# Side-chain replacements in a minibinder against KhpA

The target was the RNA-binding protein KhpA from Bdellovibrio.

Target sequence: MESGGFVDDRMRLAQLLKNIVQEMTSCPGEVEVTFQSGEKTTVYHITVPEGFRGKLIGAQGRNITALRGIIGAMAGNHGFRAVIELVA

Starting minibinder: MSLAVKKLIAAFIKIIKLLDGWIKKLKSGNPNSKNAKKAIKELKKEKNVFKKYEKAVKKSGDYKGFDKKEIKSIARAAAAND

All structures and binding effects described here were computed, not measured.

Mutant 1. The binder received p.Leu18Val in helix 1, with p.Arg76Tyr and p.Ala80Thr in helix 3. Leu18 had grazed target Gly69 and Ile70, Arg76 had rested against target Arg81 despite their shared positive charge, and Ala80 had no steady contact. The mutant ranked worse, so the starting design remained the parent, the best design so far. No reliable pose emerged to show which replacement was responsible.

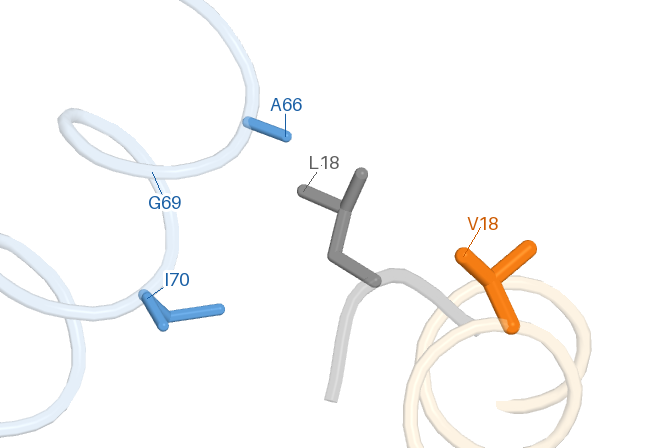
Binder p.Leu18Val overlaid on the parent's pose, with the old side chain gray, the new one orange and target Ala66, Gly69 and Ile70 blue. Here and below, any dashes link polar atoms that lie close in one sampled model; the text counts only contacts that most of the models share.

Mutant 2. Helix 2 took p.Asn35Tyr, p.Glu42Lys and p.Glu46Met. Asn35 had leaned on target Asn19, Glu42 had brushed target Leu16, and Glu46 had lain against target Met74. Predicted binding was weaker, and the binder could not be placed with confidence. Removing two acids and adding a lysine made this helix more positive, which may have mattered, as may the bulky tyrosine.

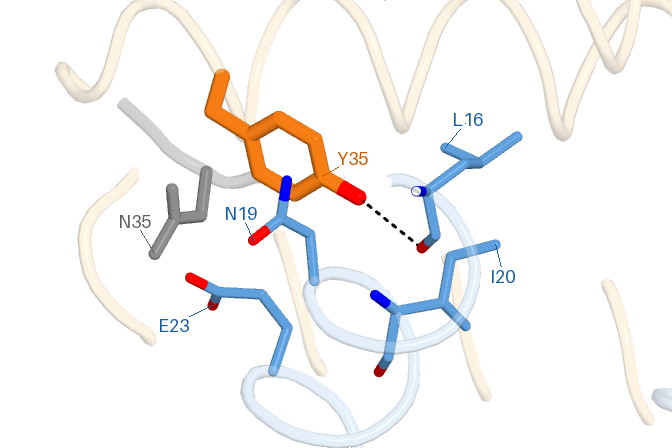
Binder p.Asn35Tyr beside target Leu16, Asn19, Ile20 and Glu23.

Mutant 3. The replacements p.Ile15Val, p.Ala36Ser and p.Leu43Ile altered side chains that had touched target Ala73, Glu23, and the Leu16 and Ile20 pair, respectively. This combination ranked worse and gave no dependable pose. Even similar side chains differ in length, polarity or branching, so a close fit may have been disturbed at any of these sites.

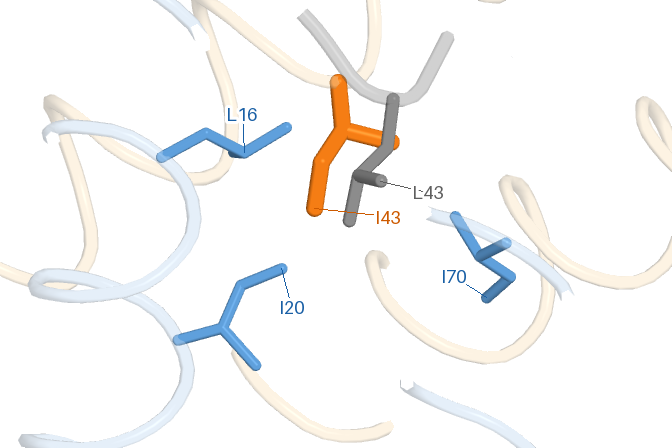
Binder p.Leu43Ile with target Leu16, Ile20 and Ile70.

Mutant 4. On its own, p.Glu46Gly removed the helix 2 side chain that had rested on target Met74. The mutant was predicted to bind worse, with its position on the target uncertain. Losing that contact was a likely cause, and glycine's flexibility may also have loosened the helix.

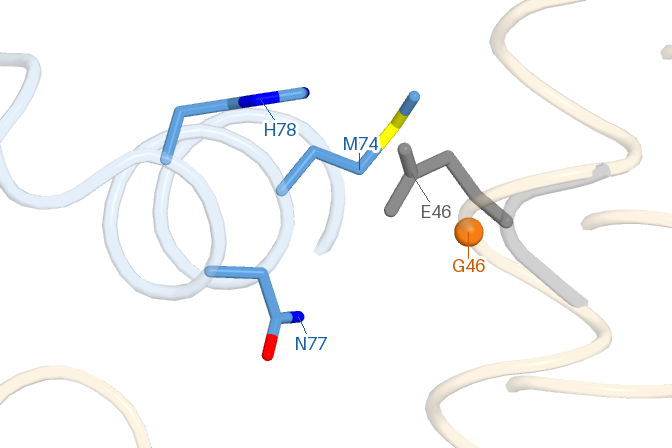
Binder p.Glu46Gly near target Met74, Asn77 and His78.

Mutant 5. Here p.Ala36Arg and p.Phe50Val in helix 2 joined p.Glu70Ser in helix 3. Ala36 had met target Glu23, Phe50 had covered target Ala73, and Glu70 had skimmed target Gly76 and Asn77. Predicted binding weakened, and no convincing pose was found. Arginine could in principle pair with target Glu23, but crowding there or loss of the aromatic ring may have outweighed any attraction.

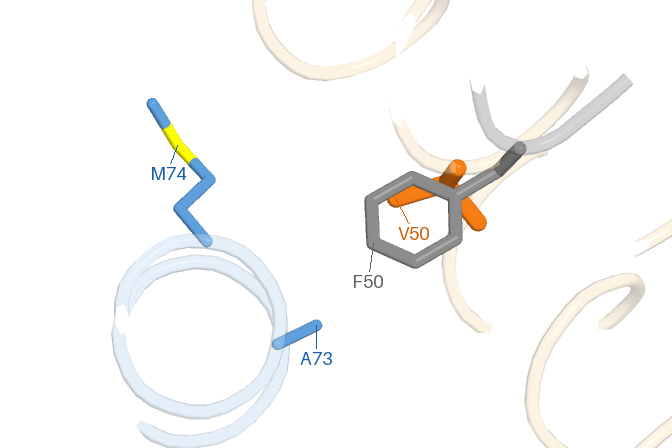
Binder p.Phe50Val overlaid on the parent's pose, with target Ala73 and Met74.

Mutant 6. With p.Glu46Asp, the side chain lying against target Met74 kept its charge and became one carbon shorter. It ranked worse than the parent and had no reliable pose. Taken with the glycine result, this suggested that position 46 needed glutamate's reach, and that negative charge alone was insufficient.

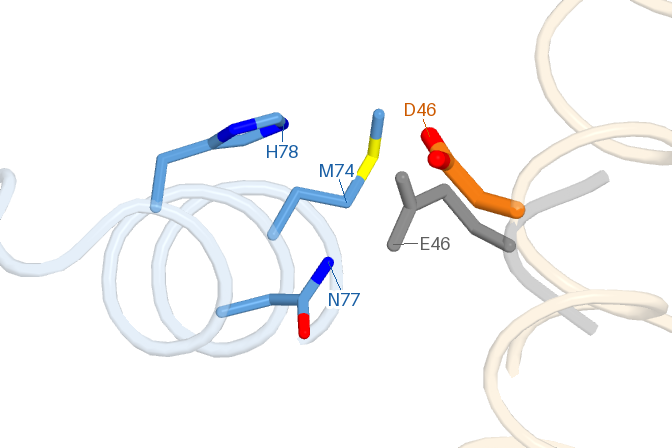
Binder p.Glu46Asp near target Met74, Asn77 and His78.

Mutant 7. In helix 2, p.Tyr53His replaced a tyrosine that had both pressed against target Asn77 and hydrogen-bonded to it. The mutant ranked better and became the parent. Histidine kept the hydrogen bond with a smaller ring. In helix 3, binder Ala77 gained contact with target Gly69 and binder Asn81 bonded to the backbone of target Thr65, while binder Ser73 left target Gly76. The compact ring may have let the binder settle differently.

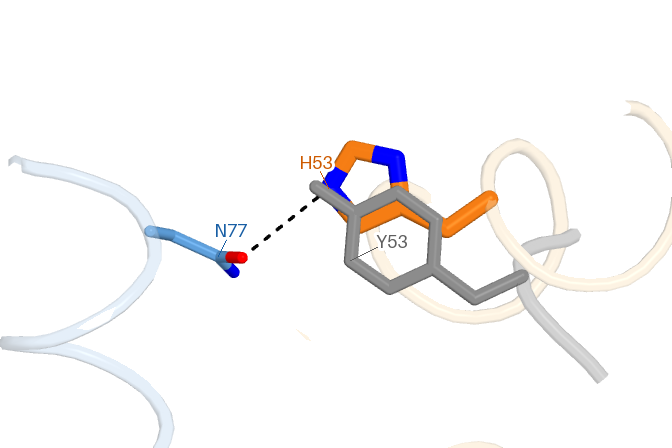
Binder p.Tyr53His beside target Asn77.

Mutant 8. The helix 3 replacement p.Glu70Leu changed an acid that had only grazed target Gly76, Asn77 and Gly79. Predicted binding was far stronger, and the leucine was carried forward. It nestled against target Gly76 and Asn77, probably because a nonpolar side chain can cover the surface around a glycine without the cost of burying a charge. Binder Leu18 also gained contact with target Ala66 and Ile70, and binder Trp22 bonded to the backbone of target Asn63. Binder Lys69 no longer sat near the like-charged target Lys40, though binder Ala77 lost target Ala73.

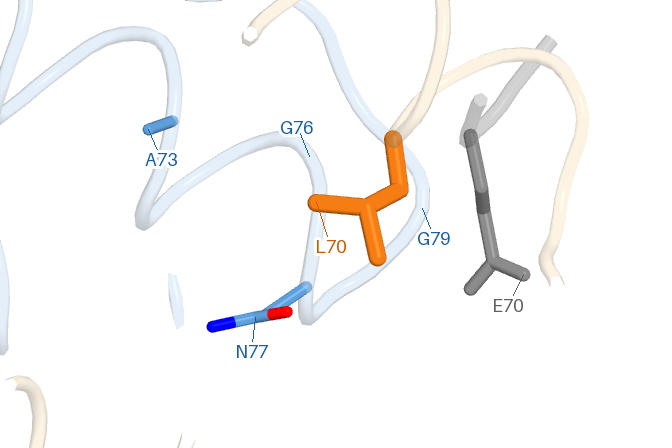
Binder p.Glu70Leu with target Ala73, Gly76, Asn77 and Gly79.

Mutant 9. In helix 1, p.Leu19Phe enlarged a side chain that had rested on target Ile70. Predicted binding was essentially unchanged, so the parent kept leucine. The ring touched target Met74 as well as Ile70, but binder Glu46 lost a hydrogen bond it had by then formed with target Asn77. The gain and loss may have cancelled.

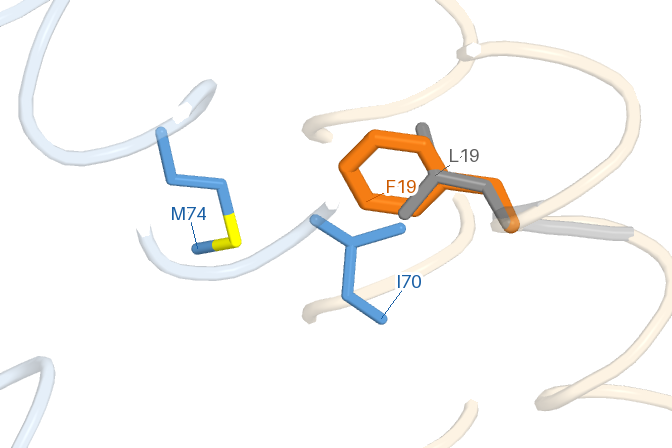
Binder p.Leu19Phe beside target Ile70 and Met74.

Mutant 10. This mutant combined p.Lys25Tyr, p.Asn35Arg and p.Leu43His. Lys25 had touched and hydrogen-bonded to target Asn63, Asn35 had met target Asn19 and Gln22, and Leu43 had sat against target Leu16. It ranked far worse, without a trustworthy pose. Losing the lysine's bond or bringing a polar ring to a hydrophobic patch could have explained this, but the effects were not separated.

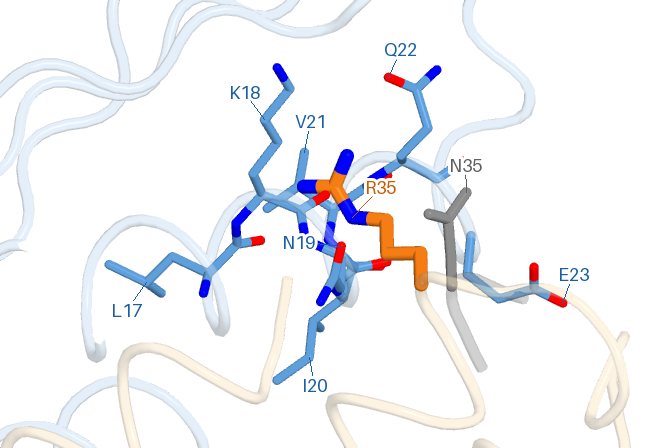
Binder p.Asn35Arg overlaid on the parent's pose, with target residues including Asn19, Gln22 and Glu23.

Mutant 11. The replacements were p.Trp22Leu, p.Asn30Tyr and p.Ala39Pro. Trp22 had spread across target Ile20, Met24, Asn63, Ala66, Leu67 and Ile70. The backbone of loop residue Asn30 had bonded to target Glu23, and Ala39 had brushed target Leu16, Asn19 and Ile20. Predicted binding was far weaker, and the pose was unresolved. Proline within helix 2 was a plausible culprit, since it interrupts a helix's backbone hydrogen bonds, although it was never tested alone.

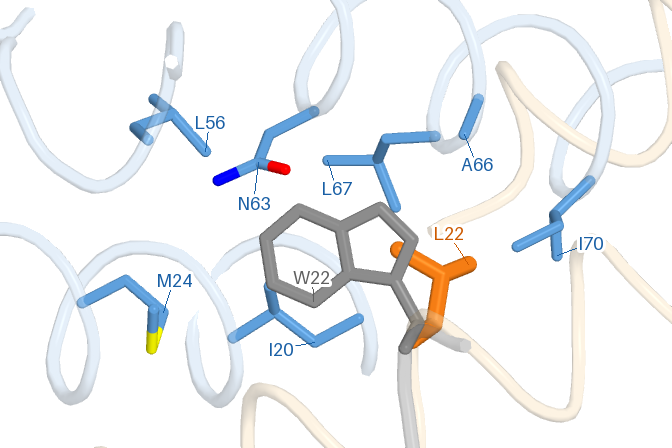
Binder p.Trp22Leu overlaid on the parent's pose, with target residues including Ile20, Met24, Asn63 and Ile70.

Mutant 12. Together, p.Leu19Arg, p.Ala36Asn and p.Leu43Trp changed nonpolar residues that had contacted target Ile70, Glu23 and Leu16, respectively. The result ranked far worse, and no confident placement was obtained. A charge beside target Ile70 would probably be costly to bury, and the larger residues in helix 2 may not have fitted.

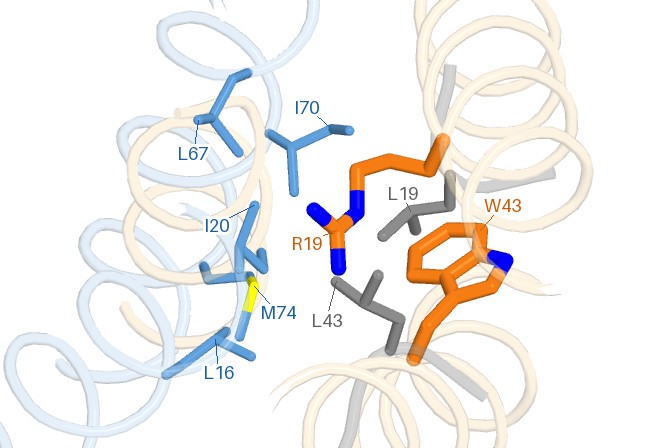
Binder p.Leu43Trp and p.Leu19Arg overlaid on the parent's pose, with target Leu16, Ile20, Leu67, Ile70 and Met74.

Mutant 13. The single replacement p.Glu42Arg reversed the charge of a helix 2 residue that had lightly touched target Leu16. The mutant was predicted to bind far worse. Arginine made fuller contact with that leucine but came close to target Arg12, suggesting that repulsion outweighed the added packing. Helix 1 also lost contacts, including binder Leu18 with target Ala66 and the bond from binder Trp22 to target Asn63.

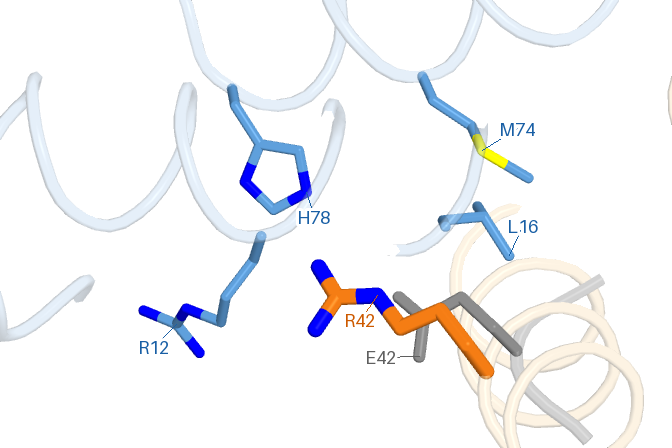
Binder p.Glu42Arg with target Arg12, Leu16, Met74 and His78.

Mutant 14. In helix 1, p.Ile15Ser put a small polar residue where isoleucine had covered target Ala73. Far weaker predicted binding followed. Serine only skimmed target Ile70 and Ala73, while binder Leu18 lost target Ala66 and binder Trp22 lost target Asn63. A new hydrogen bond from binder Glu46 to target His78 did not compensate. Isoleucine's hydrophobic bulk probably helped seat the helix.

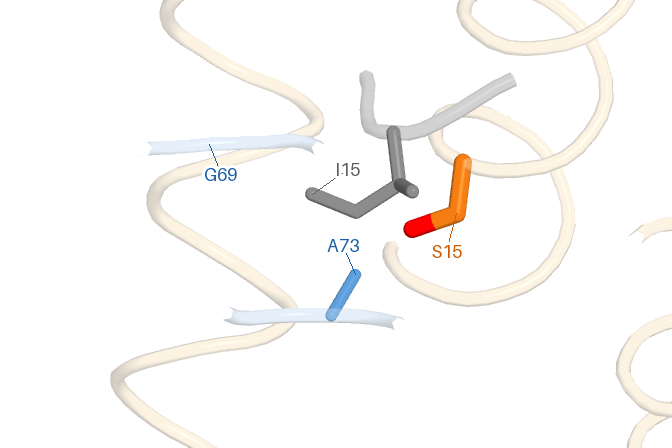
Binder p.Ile15Ser beside target Gly69 and Ala73.

Mutant 15. Helix 1 took p.Trp22Ala and p.Gly29Leu, and helix 3 took p.Lys69Ile. Trp22 had covered the broad target patch around Ile20, Met24 and Ile70 and bonded to the backbone of target Asn63. Gly29 had grazed target Glu23, and Lys69 had touched target Gly79. The mutant ranked better, and all three replacements entered the parent. Ile69 lay against target Lys40, Gly79 and Phe80, whereas Ala22 only brushed target Ile70 and Leu29 skimmed target Glu23 and Met24. Binder Asn35 and Leu43 gained target Glu23 and Ile20, respectively, although binder Lys25, Leu26 and Asn30 lost contacts. New packing by helices 2 and 3 may have outweighed the missing tryptophan, but no single replacement could be credited.

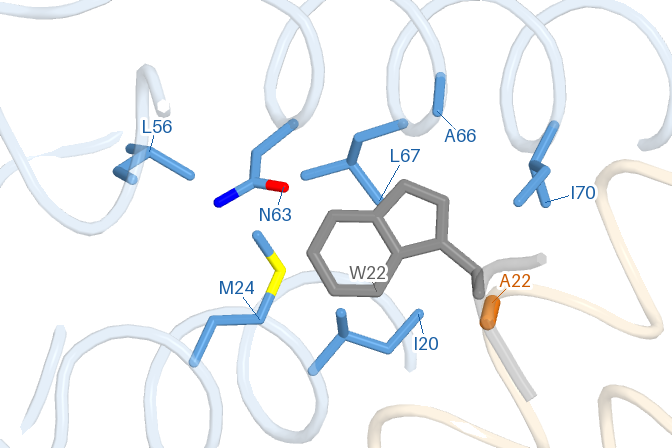
Binder p.Trp22Ala with target residues including Ile20, Met24, Asn63 and Ile70.

Mutant 16. This mutant carried p.Leu19Ala, p.Ala39Arg and p.Glu46Val. Leu19 had rested on target Ile70, Ala39 had grazed target Leu16, Asn19 and Ile20, and Glu46 had touched target Met74 while bonding to target Asn77. It ranked far worse and yielded no reliable pose. Lost hydrophobic contact, a crowded arginine and the missing glutamate bond were all plausible causes.

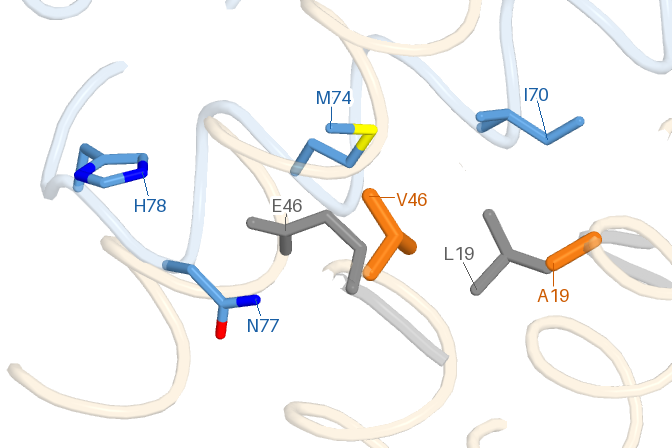
Binder p.Glu46Val and p.Leu19Ala overlaid on the parent's pose, with target Ile70, Met74, Asn77 and His78.

The best design was mutant 15, carrying p.Trp22Ala, p.Gly29Leu, p.Tyr53His, p.Lys69Ile and p.Glu70Leu. It ranked far better than the start, and its interface was predicted with confidence.

Final minibinder: MSLAVKKLIAAFIKIIKLLDGAIKKLKSLNPNSKNAKKAIKELKKEKNVFKKHEKAVKKSGDYKGFDKILIKSIARAAAAND

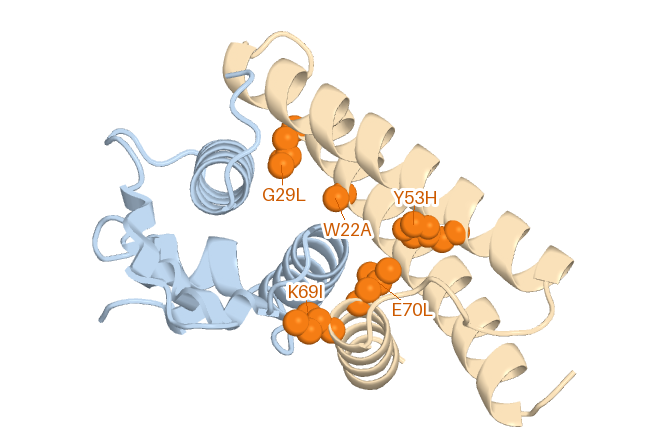
The final complex, with the target pale blue, the binder pale orange and side chains that differ from the start as orange spheres.

Overall, the predictions favored nonpolar side chains along the target's helices: binder Ile15 and Phe50 on target Ala73, binder Leu18 and Leu19 on target Ile70, and binder Leu43 on target Leu16 and Ile20. The clearest gain came from leucine at binder position 70, against target Gly76 and Asn77, with binder Ile69 later extending that patch. Position 19 tolerated phenylalanine, and the large Trp22 was dispensable in at least one combination.

Around this core, the predictions favored hydrogen bonds from binder His53 and Glu46 to target Asn77. The best design also bonded binder Lys25 to target Asn63, binder Ser33 to target Glu23, and binder Asn81 to the target backbone at Thr65 and Ala66. The predictions disfavored shortening binder Glu46, putting serine at position 15, or placing arginine at position 42 near target Arg12. Less certainly, because they were tried only in combinations, proline in helix 2 and charged or polar residues at positions 19 and 43 also appeared best avoided.